# Reading an antibody Fv against a Bacteroides DUF7336 domain protein, swap by swap

Target, the DUF7336 domain-containing protein from Bacteroides (possibly one domain of it): MFGTNDYFHIMKKVYYALYHVYEDEQANKDEEKFIGLFSTARKARQVIEELRYLPGFNKFPKKNFELYHVEIDFSNWKEGFTTIYY

Starting binder, an antibody Fv with chains VH and VL: VH: QVQLQESGPGLVKPSETLSVTCTVSGGSISDINYDWGWIRQPPGKGLEWIGSIRYRRRAIYNPSLKSRVTISVDTSKNQFSLKLSSVTAADTAVYYCARGTIVFVLQSHRLYPGYLDHWGQGTLVTVSS VL: DIQMTQSPSTLSASVGDSVTITCRASQSINNLLAWYQQKPGKAPKLLIYKVSNLQSGVPSRFSGSGSGTEFTLTISSLQPDDFATYYCQQSTPYTLTFGQGTKLEIK

Structure prediction before any mutation:
């Protein structure tokens, strides 16, 4: 495999954090449910399709699922550094 | 290049409502990865966070100001606004708008208000008779 | 309710000195701590995020460290341009809190 300028760049590791969010009028605040952290947006969208018709979730439009692009701080405090896995 | 610019009247009478608007350019206020904040600074004093808002979320407010503050979004104009009611001389300050980068914290699975990486130039609002 | 206390309130130093500004949290916080520089008549400028990461365009003479309740900003080889007020800031899911500021005066 050839070394190019692009190959030598430090690549950011981006993950996808999936939430379901709705306004709870009784509590006068947003209710935020963490669904999962995914390596790809496609995997997150598959989970949305599995959940959106289930009780609770089916009361809300699909847009109440929120998908965030997140960078994960990776720290290994046991023996030093570890490789970030894909 | 996101840019933020505050606008509003420079003088407000006591007991009235202070209103400032921030116009965002070079980016979208509908981007859920950012929040949009109001910060003030009385002359010669430190910074005080007033509140922040995310697209399609309830605003969060400094508890000391919560009863008097409303932050709103107008996506059609790419703007967000501050209203502070029942003002006194103590509300005289430079008012800044700013963009924050939302931060995910793995251990708690929570989203946090972010670091304020872009600021408007600020606008002085004086509360005086 | 988390309070952030900076020390010292005012610091005088000469060009070429190294200075350290401390920010102390009233209880242990995660590493969502930022430092801002503000020059007179200007908006604050983000210097450091997540305790120790330099914002793009910030000179390498600025550094940050700390964890738990105590965090520091260090400016090595002080330059005239570093005359300013410095603020730390932390966040919870529902609030942002600034320290009260440290004014750095250059002799």
């Amino acid at each position: 495999m050839f070394g190019t300028n692009d190959y030598f760049h430090i690549m950011k590791k981006v993950y996808y954090a999936l939430y379901h969010v709705y306004e709870d009028e009784q509590a006068n605040k947003d209710e935020e449910k963490f669904i999962g952290l995914f390596s790809t947006a496609r995997k997150a969208r598959q989970v949305i399709e599995e959940l959106r018709y289930l009780p609770g979730f089916n009361k809300f439009p699909k847009k109440n699922f929120e998908l965030y692009h997140v960078e994960i701080d990776f720290s290994n405090w046991k023996e030093g550094f570890t490789t970030i896995y894909y | 290049q996101v840019q933020l610019q505050e606008s509003g009247p420079g003088l407000v009478k006591p007991s009235e409502t202070l209103s400032v608007t921030c116009t965002v350019s070079g980016g979208s206020i509908s981007d859920i990865n950012y929040d949009w904040g109001w910060i003030r600074q009385p002359p010669g004093k430190g910074l005080e966070w007033i509140g922040s808002i995310r697209y399609r979320r309830r605003a969060i407010y400094n508890p000391s100001l919560k009863s008097r503050v409303t932050i709103s979004v107008d996506t059609s104009k790419n703007q967000f606004s501050l209203k502070l009611s029942s003002v006194t001389a103590a509300d005289t300050a430079v008012y800044y708008c700013a963009r924050g980068t939302i931060v995910f914290v793995l251990q708690s699975h929570r989203l946090y208000p972010g670091y304020l990486d872009h600021w408007g130039q600020g606008t002085l609002v004086t509360v005086s008779s | 309710d988390i309070q952030m206390t900076q020390s010292p309130s005012t610091l005088s130093a000469s060009v070429g000195d190294s200075v350290t500004i401390t920010c102390r949290a009233s209880q242990s916080i995660n590493n969502l701590l930022a430092w801002y520089q503000q020059k007179p008549g200007k908006a604050p400028k983000l210097l450091i995020y997540k305790v120790s990461n330099l914002q793009s365009g910030v000179p390498s003479r600025f550094s940050g460290s700390g964890s738990g309740t105590e965090f520091t900003l260090t400016i090595s080889s002080l330059q005239p341009d570093d005359f300013a007020t410095y603020y730390c800031q932390q966040s919870t899911p529902y609030t942002l809190t600034f320290g009260q500021g440290t004014k750095l005066e250059i002799k």

Numbers run sequentially along each chain, not by an antibody scheme.

## The site

The target surface was mixed. Y19, F34, L37, V70 and I72 offered aromatic and greasy contacts, E23, D30, E32 and E66 supplied negative charge, and K63 added a positive one. Most contacts came from VH. In CDR-H3, F104 sat among the greasy target residues, L111 packed against target Y19 and Y68, and H109 lay on target F34. In CDR-H2, R57 and R58 paired with target acids, while R56 sat by target K63. From VL, K50 formed a salt bridge with target D73.

Structures and binding outcomes alike were computed; nothing here was measured in a lab. Each variant below was compared with the baseline, meaning the best design up to that point, and replaced it only if it ranked higher.

## VH L111F

This CDR-H3 swap ranked lower than the baseline. L111 had packed on target Y19 and Y68, but the model gave no reliable placement for F111, so its contacts can't be read. The larger aromatic ring may have been too bulky here. L111 stayed.

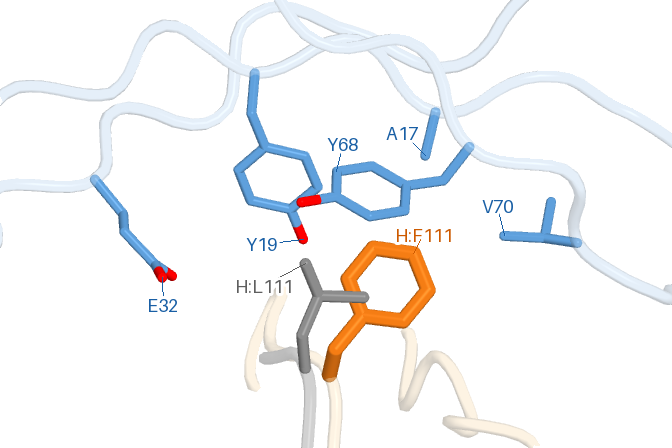
Close-up of VH L111F, with the old side chain in gray, the new one in orange and target residues including Y19 and Y68 in blue. The close-ups each come from a single predicted structure, whose polar contacts are dashed; some don't hold up in repeat predictions, and the text doesn't count them.

## VH R56Q with VH H109I

Together, these swaps in CDR-H2 and CDR-H3 were expected to reduce affinity. In the baseline, the R56 side chain hydrogen-bonded to the backbone of target K63 and packed on it, despite the like charges. The H109 backbone hydrogen-bonded to target Y19, and its side chain packed on F34. The variant had no trustworthy pose, and the pairing hides which swap mattered. The baseline was unchanged.

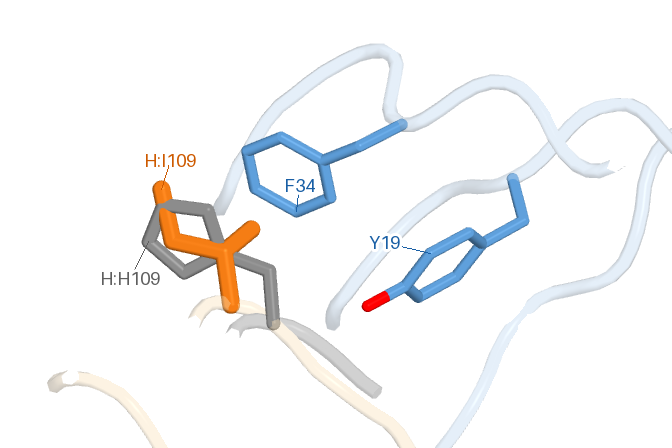
Close-up of VH H109I beside target residues Y19 and F34.

## VH L111M

The methionine variant was inferior by the score. M111 still packed on target Y19 and Y68 and even added V70, while F104 elsewhere in CDR-H3 lost its contact with target I72. That is a small change, and the contacts don't really explain the drop. Leucine was kept.

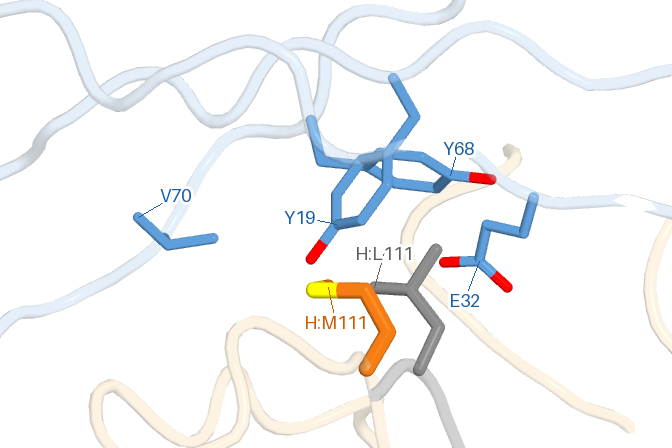
Close-up of VH L111M near target residues Y19, E32, Y68 and V70.

## VH R57F with VH R58I

For this CDR-H2 pair, computed binding went down by a wide margin. R57 had made salt bridges with target E32 and E66, and R58 with target E23. No dependable pose came out for the variant. Removing two positive charges beside three acids probably hurt, though the pair can't say how the blame divides. Both arginines stayed in the baseline.

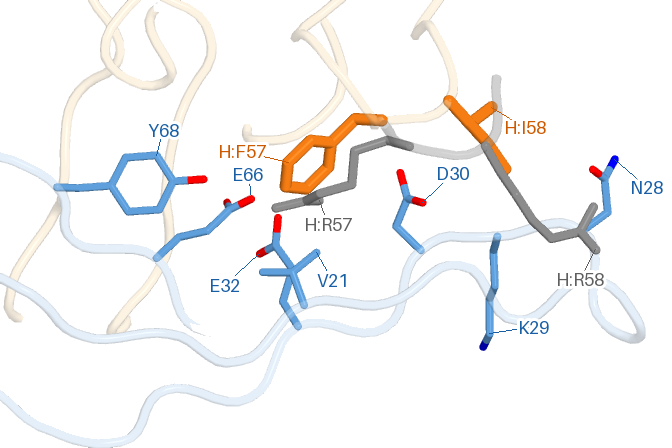
Close-up of VH R57F and R58I with target residues including E32, E66, K29 and D30.

## VH H109L

This single CDR-H3 swap ranked higher, and L109 joined the baseline. Leucine kept both contacts of the histidine: the backbone hydrogen bond to target Y19 and the packing on F34. Its nonpolar side chain is probably a better match for the F34 ring. Elsewhere the changes were mixed, with R58 gaining a hydrogen bond to the backbone of target N28, while R57 lost one to Y68 and F104 lost its packing on I72.

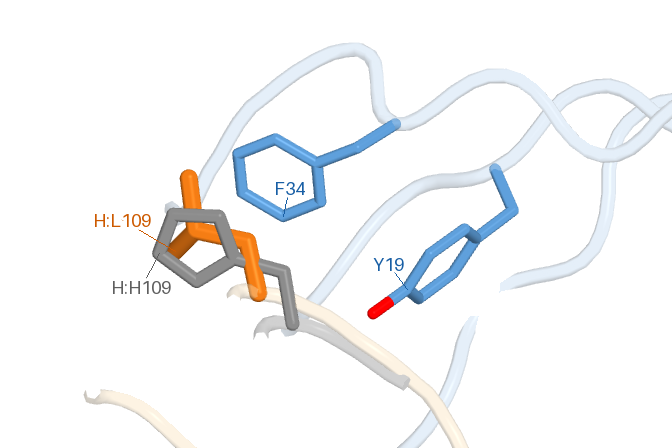
Close-up of VH H109L beside target residues Y19 and F34.

## VH R56Q with VH F104L

This variant was expected to be a weaker binder than the new baseline. Q56 made only a slight contact with target K63. L104 kept target Y19 and V70 but gave up A17, F34 and L37, as might be expected from a smaller side chain without a ring. New hydrogen bonds from N33 to the backbone of target H69 and from R57 to Y68 did not make up for it. The two swaps weren't separated, and neither was kept.

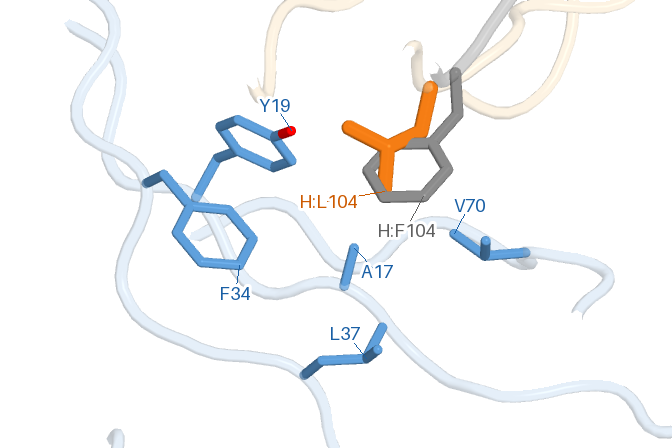
Close-up of VH F104L among target residues A17, Y19, F34, L37 and V70.

## VH L109G with VH L111F

Changing both CDR-H3 positions left the variant far inferior by the score. L109 had packed on target F34, and L111 on target Y19, E32 and Y68. Neither replacement was placed with confidence. Glycine has no side chain to cover F34, which probably contributed, but F111 came along with it. Both leucines remained.

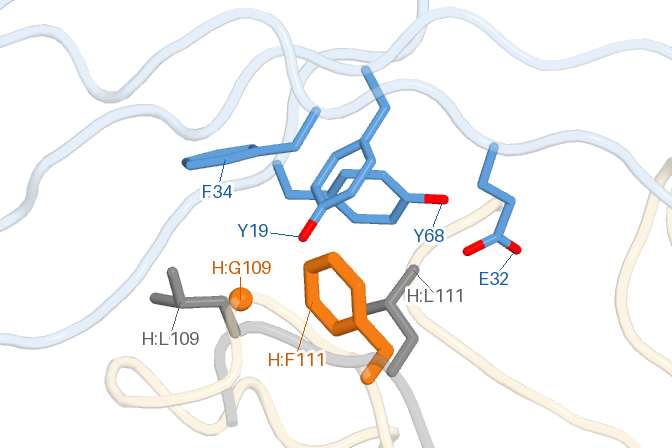
Close-up of VH L109G and L111F near target residues Y19, E32, F34 and Y68.

## VH R57N with VL S52Y

Computed binding was essentially level with the baseline, so this variant was not carried forward. N57 held no lasting contact, which cost the salt bridges with target E32 and E66. In CDR-L2, S52 had touched nothing, whereas Y52 packed on target N76 and K78 and hydrogen-bonded to the backbone of N76. The whole pose shifted, and R54 picked up a salt bridge with target E32. The new contacts may have offset the lost ones.

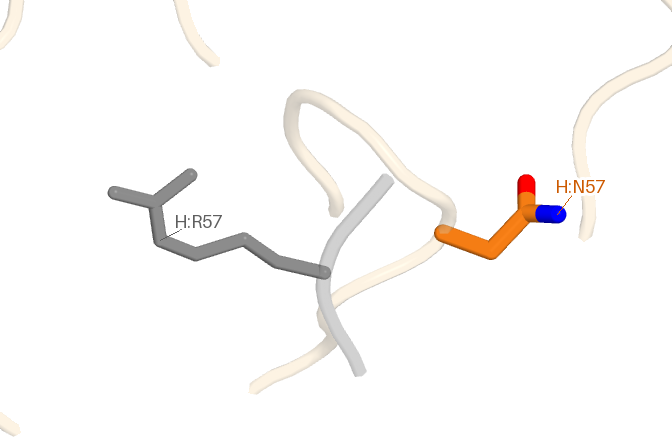
Close-up of VH R57N, with the old binder laid onto the new pose and no target residue close enough to be drawn.

## VH R58I with VH G100V

This pair was expected to enhance affinity, and I58 and V100 entered the baseline. I58 lost the salt bridge with target E23 and the side-chain hydrogen bond to N28, yet it packed on target E23, N28, K29 and D30 and kept its backbone hydrogen bond to D30. In CDR-H3, position 100 had no steady contact before or after. N33, R57 and F104 regained contacts with target H69, Y68 and I72 respectively. Which swap helped is open, but the charge at 58 was evidently not essential in this combination.

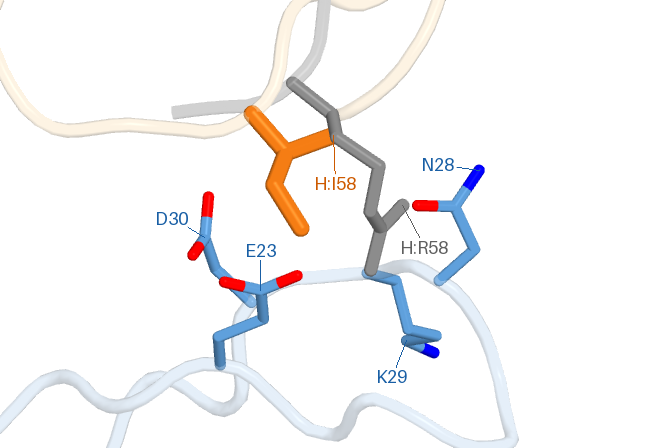
Close-up of VH R58I near target residues E23, N28, K29 and D30.

## VH I60L with VH P113L

With these swaps in CDR-H2 and CDR-H3, computed binding went up, and L60 and L113 became part of the baseline. Neither position touched the target steadily, before or after. The one contact gained was I102 in CDR-H3 packing on target Y68. That hints at an indirect effect, but the contacts don't settle the cause or separate the two swaps.

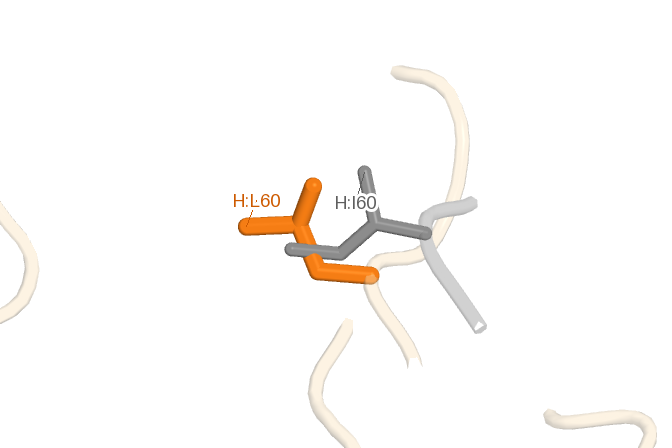
Close-up of VH I60L, with no target residue close enough to be drawn.

## VH R56L with VL Y94R

This combination ranked lower. L56 still packed on target K63 but, having no polar group, lost the side-chain hydrogen bond to its backbone. In CDR-L3, Y94 had made no steady contact, and R94 only grazed target K29, another positive charge. Either swap could be responsible, and the baseline kept R56 and Y94.

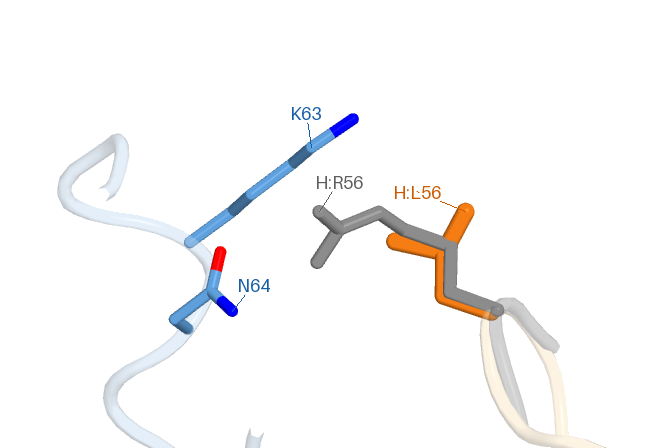
Close-up of VH R56L near target residues K63 and N64.

## VH R56E with VH L109F

By the score, this variant was far inferior. On paper it looked reasonable: E56 formed a salt bridge with target K63, and F109 preserved the backbone hydrogen bond to Y19 and the packing on F34. The listed contacts don't account for so large a fall. An opposite charge facing K63 was not enough to rescue the pair, and the baseline stood.

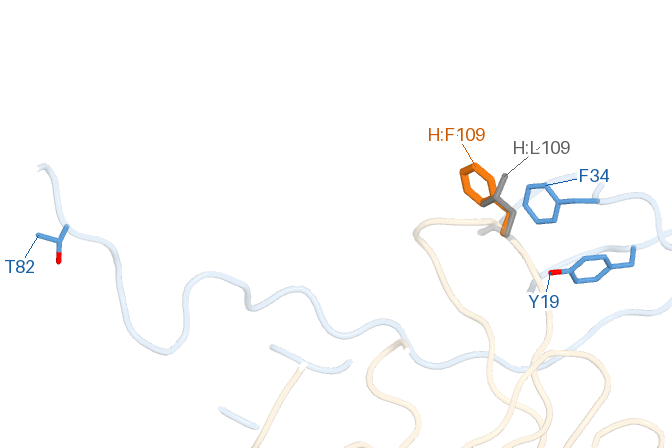
Close-up of VH L109F near target residues Y19, F34 and T82.

## VH R57D with VH F104W

The variant was expected to be a much weaker binder. R57 had bridged target E32 and E66, and F104 had packed on target A17, Y19, F34, L37, V70 and I72. The model offered no firm pose for the replacements. Aspartate puts a negative charge near two acids, a likely source of repulsion, but the effect of the larger tryptophan can't be separated from it. R57 and F104 stayed.

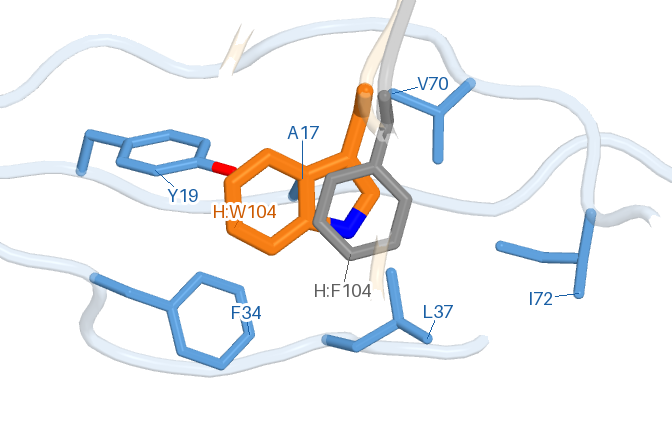
Close-up of VH F104W, with the variant laid onto the earlier design's pose, among target residues including Y19, F34, L37 and V70.

## VH I58L with VH L111F

Swapping these two positions gave a variant that ranked lower. L58 kept its backbone hydrogen bond to target D30 and most of its packing, losing only N28. F111 packed on target Y19, Y68 and V70 but no longer on E32. The pose shifted, and F104 lost target Y19 and L37. Fitting the larger ring at 111 may have disturbed its neighbors, though I58L was not tested alone. The baseline kept I58 and L111.

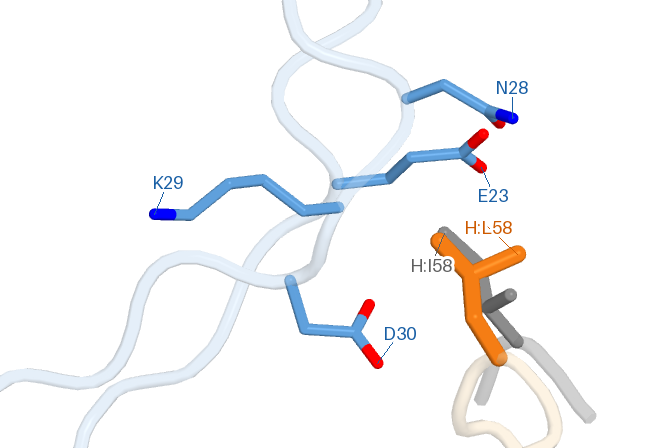
Close-up of VH I58L near target residues E23, N28, K29 and D30.

## VH R56F with VH L106R

Computed binding fell sharply for this pair. R56 had its usual contacts with target K63, while L106 in CDR-H3 only brushed target L37. No pose was reliable enough to interpret. Placing a charge near greasy L37 was probably unfavorable, but R56F clouds the reading. Neither swap was adopted.

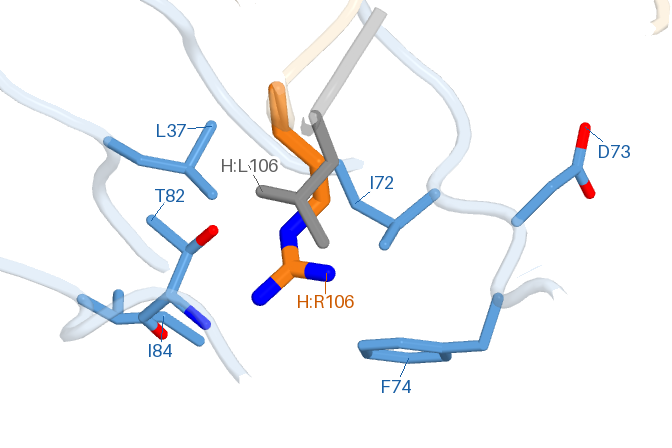
Close-up of VH L106R, with the variant laid onto the earlier design's pose, near target residues including L37, I72 and F74.

## VH L111P

Tested alone, proline at this position made the variant rank far lower. L111 had packed on target Y19, E32 and Y68, and P111 had no dependable placement. Proline's smaller side chain probably offers less to the two tyrosines. L111 remained in the baseline.

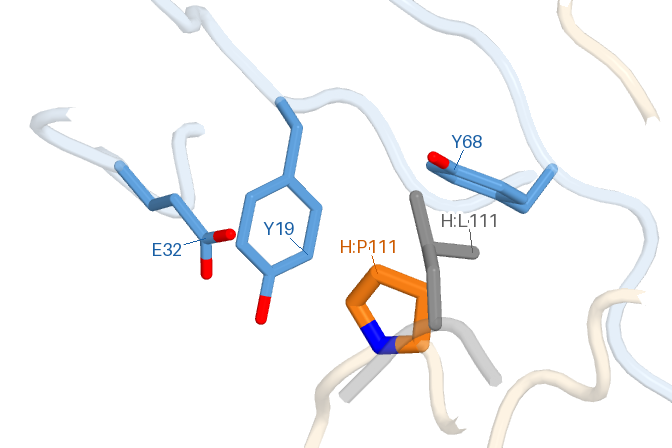
Close-up of VH L111P near target residues Y19, E32 and Y68.

## The overall best

The best design combined VH R58I, I60L, G100V, H109L and P113L, and it ranked far higher than the start. Its predicted interface, modelled with moderate confidence, rested on VH.

Final design: VH: QVQLQESGPGLVKPSETLSVTCTVSGGSISDINYDWGWIRQPPGKGLEWIGSIRYRRIALYNPSLKSRVTISVDTSKNQFSLKLSSVTAADTAVYYCARVTIVFVLQSLRLYLGYLDHWGQGTLVTVSS VL: DIQMTQSPSTLSASVGDSVTITCRASQSINNLLAWYQQKPGKAPKLLIYKVSNLQSGVPSRFSGSGSGTEFTLTISSLQPDDFATYYCQQSTPYTLTFGQGTKLEIK

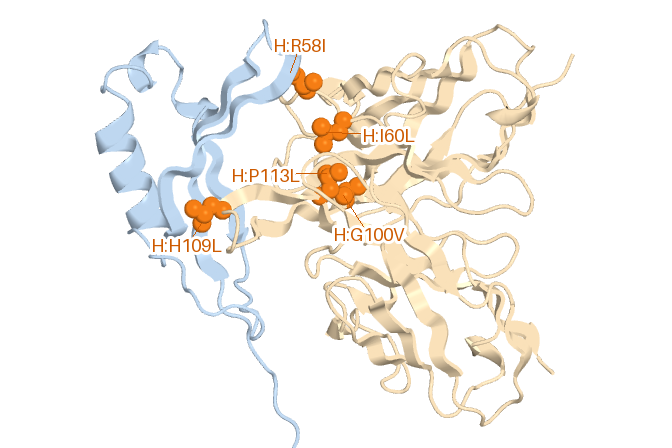
The whole final complex, with the target in pale blue, the binder in pale orange and the side chains that differ from the start as orange spheres.

## What this target wants from a binder

The predictions favor a greasy CDR-H3. Position 111 gave the clearest lesson: leucine outranked phenylalanine, methionine and proline, each tried alone. At 109, leucine beat histidine in a clean comparison, which suits target F34; isoleucine, glycine and phenylalanine appeared only in losing pairs. F104 covered the widest greasy patch, and leucine and tryptophan there also lost only in company.

In CDR-H2, R57 suits target E32 and E66. Phenylalanine and aspartate there came with large predicted losses, but asparagine came out level alongside VL S52Y, so the arginine looks useful rather than indispensable. Position 58 tolerated isoleucine, which packed well without a charge. R56 is best left alone for now: glutamine, leucine, glutamate and phenylalanine all sat in lower-ranked variants, though never by themselves.

The things to avoid are proline or extra bulk at 111, and, more tentatively, negative charge at 57 and positive charge at 106. Swaps away from the contact surface deserve a try too, since I60L with P113L raised the predicted ranking without touching the target.